Student: The target is a TauD/TfdA-like domain-containing protein from leotiomyceta, and the binder is a nanobody, numbered sequentially along its chain.
Target sequence: MSSLLTQIRTHGFCFIDAMPATPEATESLLKSIGPIRETHYGGFYDFTSDLSLKDTAYTSEALEPHTDNTYFTEPAGLQALHMLSHTEGTGGESSLVDGFNAATQLYVEDRDAYIVLAEMGVYAHASGNEGISIQPSHAFPTLNHDPEGGYLTQVRWNNADRAGIAADLKDVERWYDAAAKFDAILNDPKNVYWFRLQPGCMVIFDNWRVLHGRASFTGKRRMCGGYIPRDDFISKYRSVALEKEDVAFSTVTG
Starting nanobody: QVQLVESGGGLAKPGGSLRLSCVATGTNFSIRVGGWYRQAPGKDRELVAEIFASGLIFYADSVKGRFTISRDDAKNAVYLQMSDLKSEDTAVYYCNIYVRIYSGDRFSLLDYWGQGTRVTVSS

Computed backbone of the complex, before any changes:
């Protein structure tokens, strides 16, 4: 536990190898960190996409780098993914991008763009199939900083969930210009770590730091996983990875 | 609607100190980012230091360890404490700030530049 959470805090993600390729083992491991978050999509998920019966160029579309849950005031702290099987098809490679490193690169390349993404709020939404509408308590900037320590704490980036920009109409173009520069950095092959999930290997990543994506795929692909709330993740990390004295100090400083 | 007043420049000896001040005045605004740029004769304008409302700070390598940027939100001021001054620090120093200006339920993010204050370091 300590090693797992330390790797996630240090690098933004961790792989867990040599585990049973079952939903039960995956759920049990995730629950050992903290309570699995319940959303309008449920809690722990286990689903199969079946594209093997399509004779045409039907594929599951690639997912560009993004963070999940931007339509909540608190996006999930951790996301876990375990591919239980992929048969009768190809593709579906996963990608990770370090959003904090990408933000640093943006600052170096275009300071104004960084400031725009740090200071202009973005609305988000999700609409359920059954009349469910979810939106956060207010607009959030793409790049969020600790109000006392000043360091970057969260990246919110999801083009599918964006509803609007919290600015005068004259400033909206400025936001989209900055967003295009950040998007280019997130999609730069130098910044993208590609890997293939395997049965018995789970990935867990910090959803406030790391953007994730996926290549298009065909065939039958069974995935399971879930989310851990941010505060549950951080509290568990402090309790198992830090000395008792350091835990007391960290709760005073953050 | 926001106006900047820069002060604290002038003549200093090598190894000396100066404190630059940039005070913003106006209504219904907050400073989000404050910074100092400098331009030596015949050179491009360069970022010296900046500080975000969050407390995030950046320094140019050439001034790191010698200069300290700070802000006072109650006074709407941004400061640059310059210590161990060198002849290569001779330049016109410009304050640059980003502000939120509120109008009803909306805000604009605008940036403003000061007129510049000259710093000369010579024996």
């Amino acid at each position: 536990m300590s090693s797992l959470l330390t790797q996630i805090r240090t690098h933004g993600f961790c792989f867990i190898d040599a585990m049973p390729a079952t939903p039960e083992a995956t759920e049990s491991l995730l629950k050992s960190i903290g309570p699995i978050r319940e959303t309008h999509y449920g809690g722990f998920y286990d689903f199969t996409s079946d594209l093997s019966l399509k004779d045409t160029a039907y594929t599951s579309e690639a997912l560009e780098p993004h963070t999940d849950n931007t339509y909540f005031t608190e996006p999930a702290g951790l996301q876990a993914l375990h591919m239980l099987s992929h048969t009768e098809g190809t593709g579906g490679e996963s990608s990770l991008v370090d959003g904090f490193n990408a933000a640093t690169q943006l600052y170096v390349e275009d300071r104004d763009a960084y400031i725009v993404l740090a200071e202009m709020g973005v609305y988000a939404h999700a609409s359920g199939n059954e009349g469910i509408s979810i939106q956060p308590s207010h607009a959030f900037p793409t790049l969020n900083h600790d109000p006392e320590g000043g360091y970057l704490t969260q990246v919110r980036w999801n083009n599918a969930d964006r509803a609007g920009i919290a600015a005068d109409l004259k400033d909206v173009e400025r936001w989209y210009d900055a967003a295009a520069k950040f998007d280019a950095i997130l999609n730069d092959p130098k910044n993208v770590y590609w890997f293939r999930l395997q049965p018995g290997c789970m990935v867990i990543f910090d959803n406030w730091r790391v953007l994730h994506g996926r290549a298009s795929f065909t065939g039958k692909r069974r995935m399971c996983g879930g989310y851990i709330p941010r505060d549950d993740f951080i509290s568990k990390y402090r309790s198992v990875a830090l000395e008792k004295e350091d835990v007391a100090f960290s709760t005073v400083t953050g | 609607q926001v106006q900047l007043v820069e002060s604290g420049g002038g003549l200093a000896k090598p190894g000396g100190s100066l404190r630059l001040s940039c005070v913003a005045t106006g209504t219904n605004f907050s400073i989000r980012v404050g910074g100092w740029y400098r331009q030596a004769p015949g050179k491009d304008r360069e970022l010296v230091a900046e500080i975000f409302a969050s407390g995030l700070i950046f320094y140019a390598d050439s001034v790191k360890g010698r200069f300290t940027i700070s802000r006072d939100d109650a006074k709407n001021a941004v400061y640059l404490q310059m210590s161990d001054l060198k002849s290569e620090d001779t330049a016109v120093y410009y304050c640059n700030i980003y502000v939120r200006i509120y109008s009803g339920d909306r805000f604009s993010l605008l940036d403003y530049w000061g007129q510049g204050t000259r710093v000369t370091v010579s024996s």
How does the starting design sit on the target?

Tutor: All three CDR loops take part. A word of caution first: the structures and the outcomes alike are computed, not measured, so whether any design really binds is unknown. In the model, the nanobody covers a helical surface of the target and the loops beside it. From CDR1, Arg32 forms a salt bridge with target Glu119, and Val33 rests against target Ile115. From CDR2, Glu50 pairs with target Arg111 and hydrogen-bonds to target Tyr107, Phe52 lies on target Tyr114 and Ile115, and Ser54 makes a backbone-to-backbone hydrogen bond with target Gly150. From CDR3, Asn96 hydrogen-bonds to target Arg111, Tyr98 to target Asp112, and Ser108 to target Asp168 and Asp171, while Arg100 makes a second salt bridge with target Glu119. Framework Tyr37 also touches target Arg111.

Student: Take Tyr98 in CDR3 first. What does Y98Q do, swapping an aromatic ring for a smaller polar chain?

Tutor: Y98Q is predicted to weaken binding greatly, so the starting design remains the incumbent. Tyr98 hydrogen-bonds to target Asp112 and lies against target Ile115. With Gln98 the model settles on no reliable placement, so there are no new contacts to read. A likely reason is that glutamine, though polar, lacks the ring that covers Ile115.

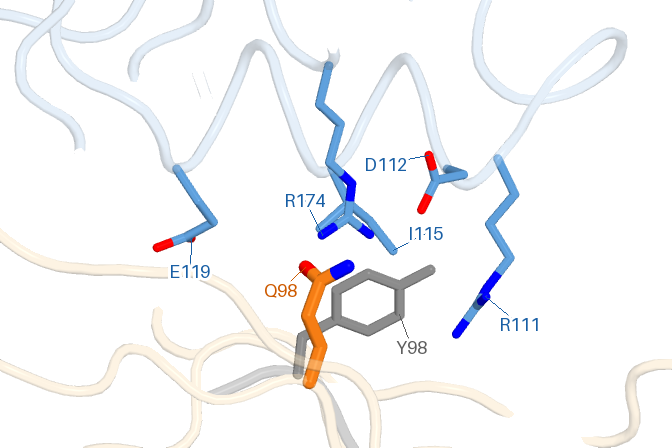
Close-up of Y98Q near target Arg111, Asp112, Ile115, Glu119 and Arg174, with the old side chain gray, the new one orange and the target's residues blue. The close-ups each come from a single predicted structure, whose polar contacts are dashed; the discussion ignores those that don't recur across predictions.

Student: Further along CDR3, what about S108R, which trades a small polar residue for a long, positively charged one?

Tutor: Computed binding goes up, and S108R becomes the incumbent. Ser108 hydrogen-bonds to target Asp168 and Asp171. Arg108 instead forms a salt bridge with Asp171 and lies along Asp168, Lys170 and Asp171. It does sit near the like charge of Lys170, and binder Asp111 loses its salt bridge with target Arg174. The gain probably reflects a positive charge meeting an acidic patch.

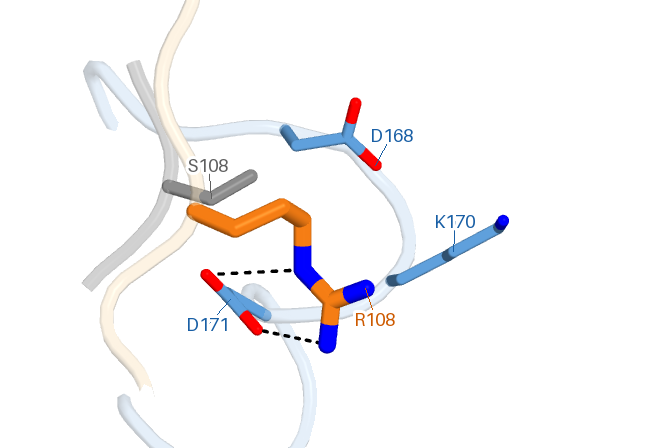
Close-up of S108R near target Asp168, Lys170 and Asp171.

Student: Back to position 98, now with Arg108 in place. How does Y98W fare, one aromatic for a larger one?

Tutor: Y98W leaves computed binding about level, so the incumbent stays. Tyr98 has its hydrogen bond to target Asp112 and covers Asp112 and Ile115. Trp98 gives up that hydrogen bond but still covers both residues. Perhaps the aromatic surface matters more here than the hydroxyl group.

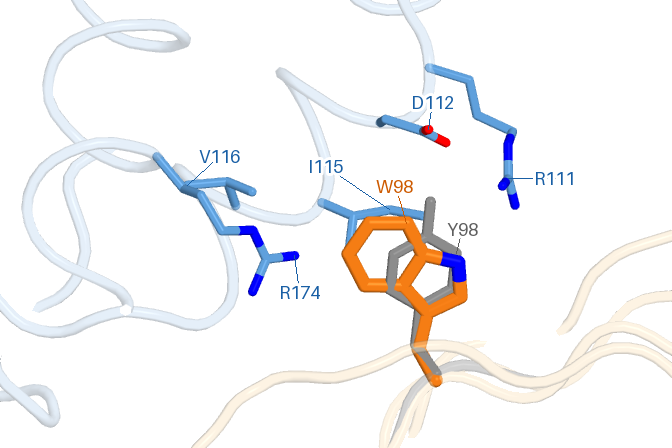
Close-up of Y98W near target Arg111, Asp112, Ile115, Val116 and Arg174.

Student: Next is a pair, S54G + N96R: a smaller residue in CDR2 and a charged one in CDR3. Does it help?

Tutor: No, the pair is expected to hurt, and the incumbent is unchanged. At position 54 the backbone hydrogen bond with target Gly150 survives the change to glycine. At position 96, Asn96 hydrogen-bonds to target Arg111, whereas Arg96 loses that bond and only grazes target Asp112. One suspicion is that a second arginine suits the neighborhood of Arg111 poorly, but the mutations came together, so this design cannot assign the blame.

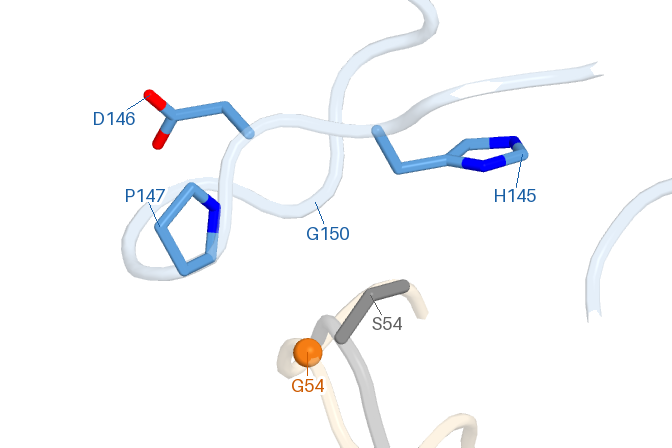
Close-up of S54G near target His145, Asp146, Pro147 and Gly150.

Student: And Y98K, which puts a flexible positive charge where the ring is?

Tutor: Computed binding goes down sharply, so Tyr98 stays in the incumbent. Its contacts with target Asp112 and Ile115 have no readable replacement, because the model finds no dependable pose for Lys98. Lysine could in principle attract Asp112, yet it brings no aromatic surface, which may be what is missing.

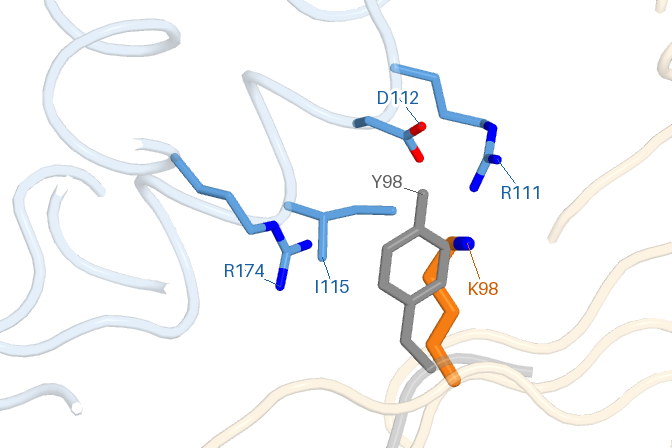
Close-up of Y98K near target Arg111, Asp112, Ile115 and Arg174.

Student: In CDR2, what does F52W do, enlarging an aromatic residue?

Tutor: F52W is predicted to strengthen binding, and it joins S108R in the incumbent. Phe52 lies on target Tyr107, Tyr114 and Ile115. Trp52 keeps Tyr114 and Ile115, gives up Tyr107 and reaches Ala118. The larger ring system probably suits this mostly nonpolar surface. Elsewhere, binder Phe107 loses a backbone hydrogen bond with target Asp168, so not every change is a gain.

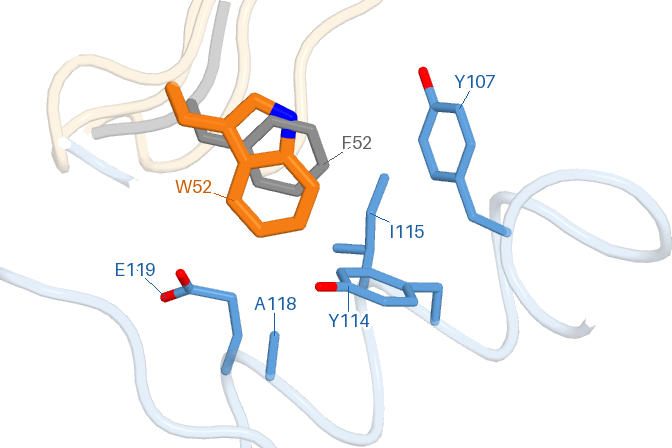
Close-up of F52W near target Tyr107, Tyr114, Ile115, Ala118 and Glu119.

Student: What about N96Y, a bulky aromatic in place of a compact polar residue in CDR3?

Tutor: N96Y is expected to hurt, and Asn96 is kept. The contacts at this position don't show why: Asn96 hydrogen-bonds to target Arg111, and Tyr96 keeps that bond while adding surface contact with the same residue. Nearby, Glu50 loses its packing against target Tyr107, so the extra bulk may disturb its neighbors, but that is only a guess.

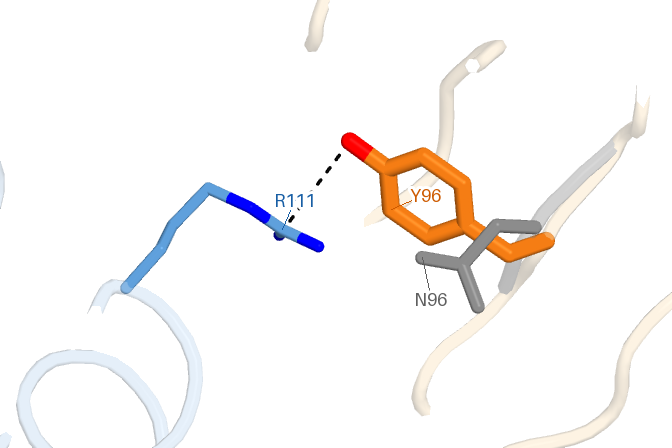
Close-up of N96Y near target Arg111.

Student: Now a CDR2 pair, E50D + F58L. One shortens an acid, the other replaces a ring with a smaller greasy chain. What happens?

Tutor: Computed binding goes up, and both mutations enter the incumbent. Asp50 preserves the hydrogen bond to target Tyr107 and the salt bridge with target Arg111, though it no longer packs on Tyr107. Leu58 now does, where Phe58 made only slight contact, and Trp52 gains both packing and a hydrogen bond there. A better fit around Tyr107 is a fair inference, but nothing separates the two mutations' shares.

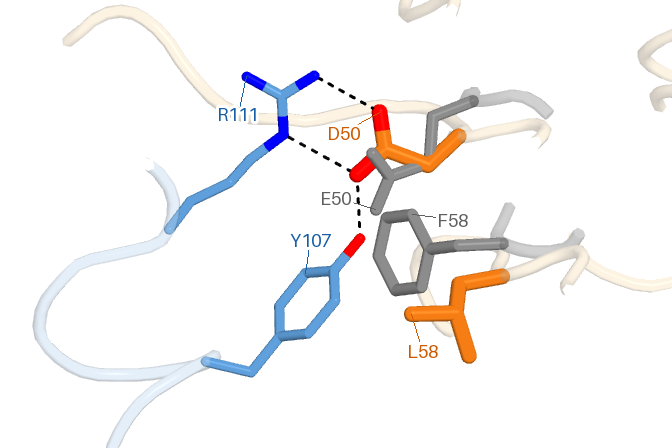
Close-up of E50D and F58L near target Tyr107 and Arg111.

Student: Since the surroundings have changed, does Y98W behave differently on this incumbent?

Tutor: It again makes little predicted difference, so Tyr98 remains. Trp98 loses the hydrogen bond to target Asp112, still covers Asp112 and Ile115, and also reaches target Val116 and Arg174. The added surface may roughly offset the lost bond.

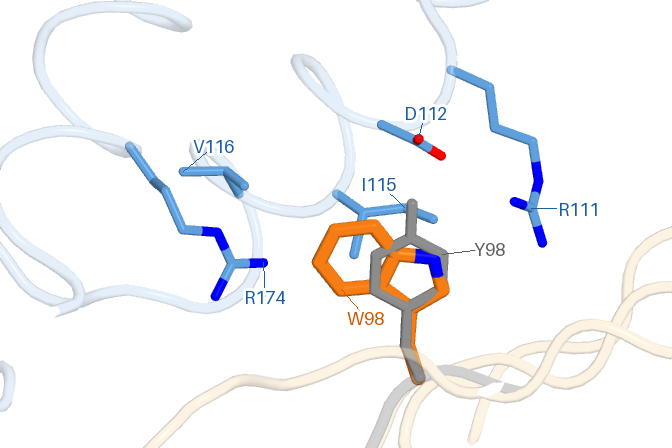
Close-up of Y98W near target Arg111, Asp112, Ile115, Val116 and Arg174.

Student: What about D105G in CDR3, which removes a charged side chain altogether?

Tutor: Computed binding barely moves, and the incumbent stands. Neither Asp105 nor Gly105 has a steady contact with the target, which fits the flat result. The neighboring Arg106 picks up packing on target Asp168, with no clear benefit.

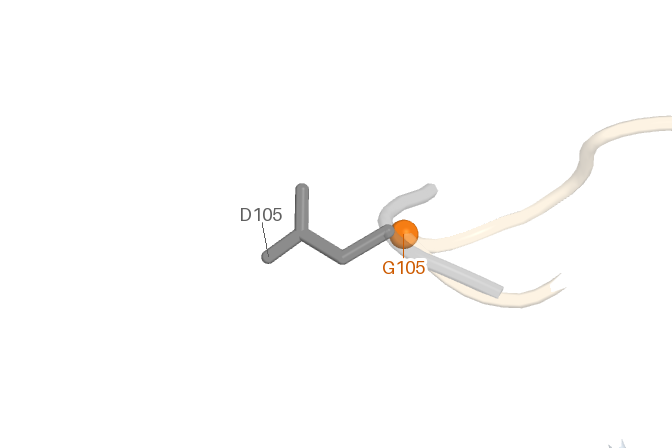
Close-up of D105G, with no target residue close enough to be drawn.

Student: And D50Y, trading the short acid in CDR2 for a large aromatic?

Tutor: D50Y is predicted to weaken binding severely, so Asp50 stays. Asp50 pairs with target Arg111 and hydrogen-bonds to target Tyr107. The model gives no trustworthy pose for Tyr50, so its contacts can't be compared. Tyrosine has no negative charge to offer Arg111, which is a plausible reason for the drop.

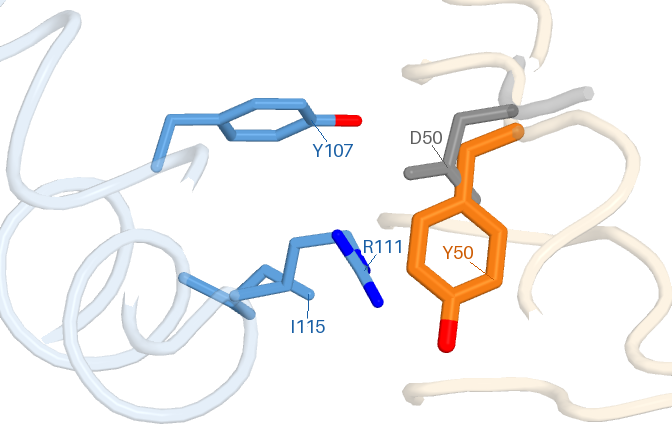
Close-up of D50Y near target Tyr107, Arg111 and Ile115.

Student: Then what if a negative charge is added instead, with G35E at the end of CDR1?

Tutor: Computed binding falls steeply, and Gly35 is retained. Gly35 hardly meets target Arg111, while Glu35 forms a salt bridge with it. In exchange, Asp50 loses its own salt bridge and packing with Arg111, and Tyr37 loses its packing there too. The new acid seems to displace good contacts rather than add to them.

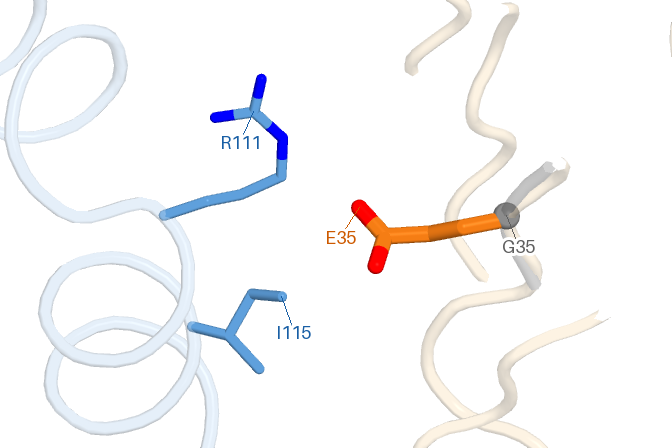
Close-up of G35E near target Arg111 and Ile115.

Student: How about G35N + R108M, a polar side chain in CDR1 together with an uncharged one in CDR3?

Tutor: The pair is expected to hurt badly, so the incumbent holds. Asn35 gains a hydrogen bond to target Arg111, but Tyr37 no longer packs on that residue, Asn96 loses its hydrogen bond to it, and Trp52 loses its hydrogen bond to target Tyr107. Met108 still touches target Asp168 and Asp171 but cannot form Arg108's salt bridge with Asp171. Either mutation could be responsible, or both.

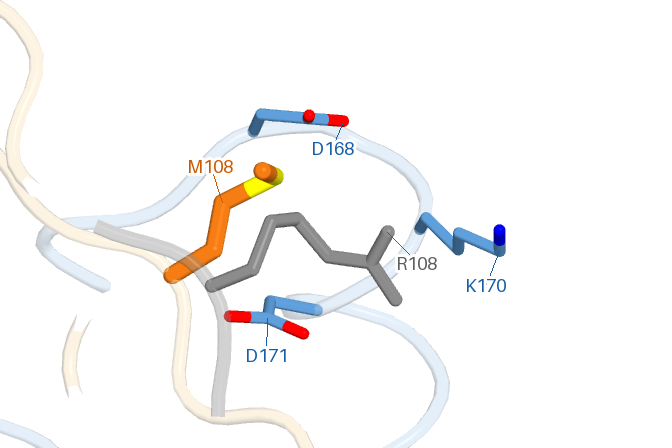
Close-up of R108M near target Asp168, Lys170 and Asp171.

Student: And F107R, a charge in place of a ring in CDR3?

Tutor: F107R is predicted to change next to nothing, so Phe107 stays. Phe107 meets target Asp168 through a backbone-to-backbone hydrogen bond. Arg107 loses that bond and only skims Asp168 and Asp171. Apparently this contact carries little weight in the prediction.

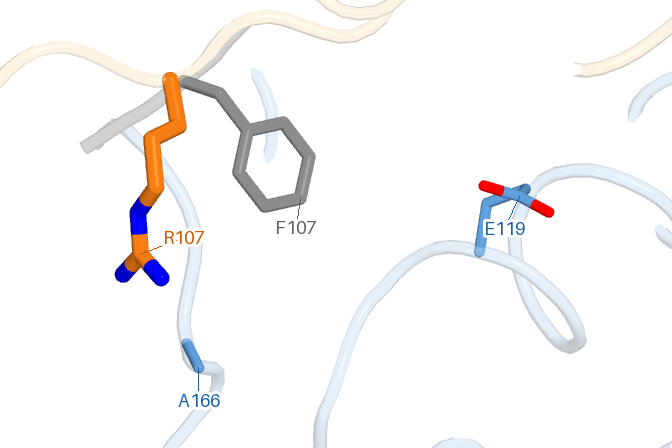
Close-up of F107R near target Glu119 and Ala166.

Student: Return to position 50. Does D50M, with its flexible, uncharged chain, do any better?

Tutor: Computed binding goes down by a wide margin, and Asp50 is kept. Met50 packs on target Tyr107 and Arg111, but the salt bridge with Arg111 and the hydrogen bond to Tyr107 are gone. Trp52 also loses its contacts with Tyr107, and Asn96 its hydrogen bond to Arg111. Surface contact alone seems a poor substitute for a negative charge.

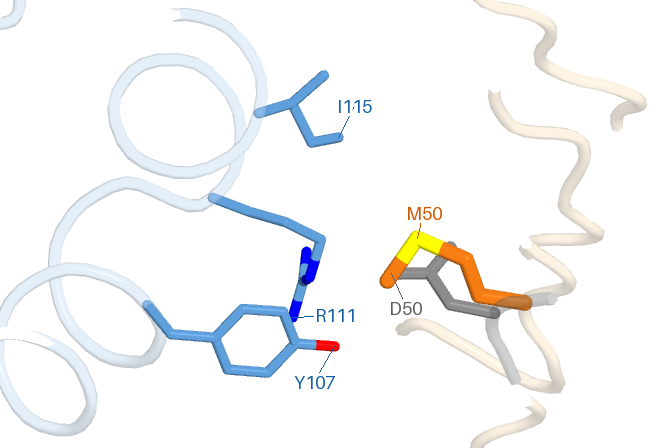
Close-up of D50M near target Tyr107, Arg111 and Ile115.

Student: What does S54A do, removing only the hydroxyl group in CDR2?

Tutor: S54A leaves the prediction essentially where it was, and Ser54 remains. The backbone hydrogen bond with target Gly150 is present before and after. That suggests the serine hydroxyl contributes little.

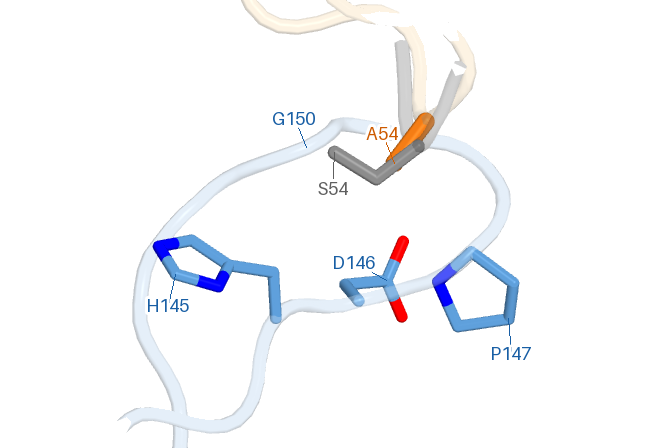
Close-up of S54A near target His145, Asp146, Pro147 and Gly150.

Student: And R32G in CDR1, which strips away a long charged side chain?

Tutor: R32G is predicted to weaken binding heavily, so Arg32 stays. Arg32 forms a salt bridge with target Glu119 and packs on it, while Gly32 scarcely touches it. Asp111 regains its salt bridge with target Arg174, yet this doesn't make up for the change. Losing a positive charge opposite Glu119 is the likeliest cause.

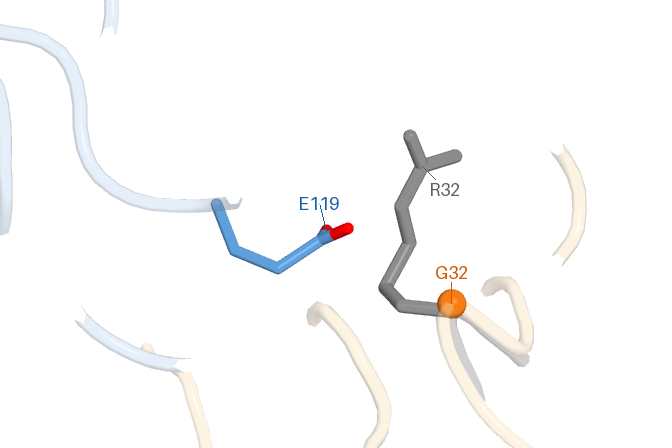
Close-up of R32G near target Glu119.

Student: So which design ends up best, and what does it carry?

Tutor: The best is the incumbent holding S108R, F52W, E50D and F58L. It is predicted to bind far better than the starting design, and its modelled interface is confident.
Final nanobody: QVQLVESGGGLAKPGGSLRLSCVATGTNFSIRVGGWYRQAPGKDRELVADIWASGLILYADSVKGRFTISRDDAKNAVYLQMSDLKSEDTAVYYCNIYVRIYSGDRFRLLDYWGQGTRVTVSS

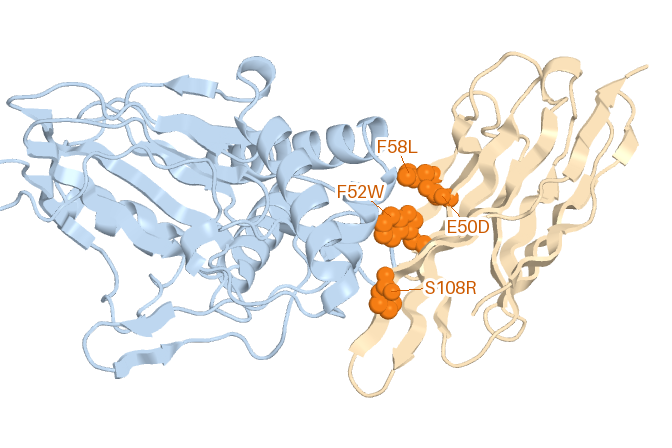
The whole final complex, with the target pale blue, the binder pale orange and the side chains that differ from the start shown as orange spheres.

Student: What, then, does this target want from a binder?

Tutor: The predictions favor matching charges around a nonpolar center. Opposite target Arg111, position 50 wants a short acid: Glu50 and Asp50 both serve, while tyrosine and methionine fare far worse. Opposite target Glu119, Arg32 looks important, though only glycine was tried in its place. Near target Asp168 and Asp171, Arg108 is favored over serine; methionine there was tested only alongside G35N, so its own effect is unclear.

Over target Asp112 and Ile115, position 98 wants an aromatic ring. Tyrosine and tryptophan come out about even, while glutamine and lysine fail badly. Position 52 favors the broad ring of tryptophan over phenylalanine. Leu58 looks favorable beside target Tyr107, but it arrived with E50D, so its share is unknown.

Some positions are best left compact. Gly35 should not become glutamate, and asparagine there is doubtful, having been tested only in a pair. Asn96 is preferred to tyrosine, and probably to arginine, which was also tried only in a pair. Positions 54, 105 and 107 look tolerant of the single mutations tried, so they offer little to gain so far.

Finally, avoid judging a design by one new contact. The salt bridge between binder Asp111 and target Arg174 appears in designs predicted to be better and in others predicted to be much worse, and Glu35 gains a salt bridge while computed binding collapses. What counts is whether the whole network around Arg111, Glu119 and Tyr107 stays intact.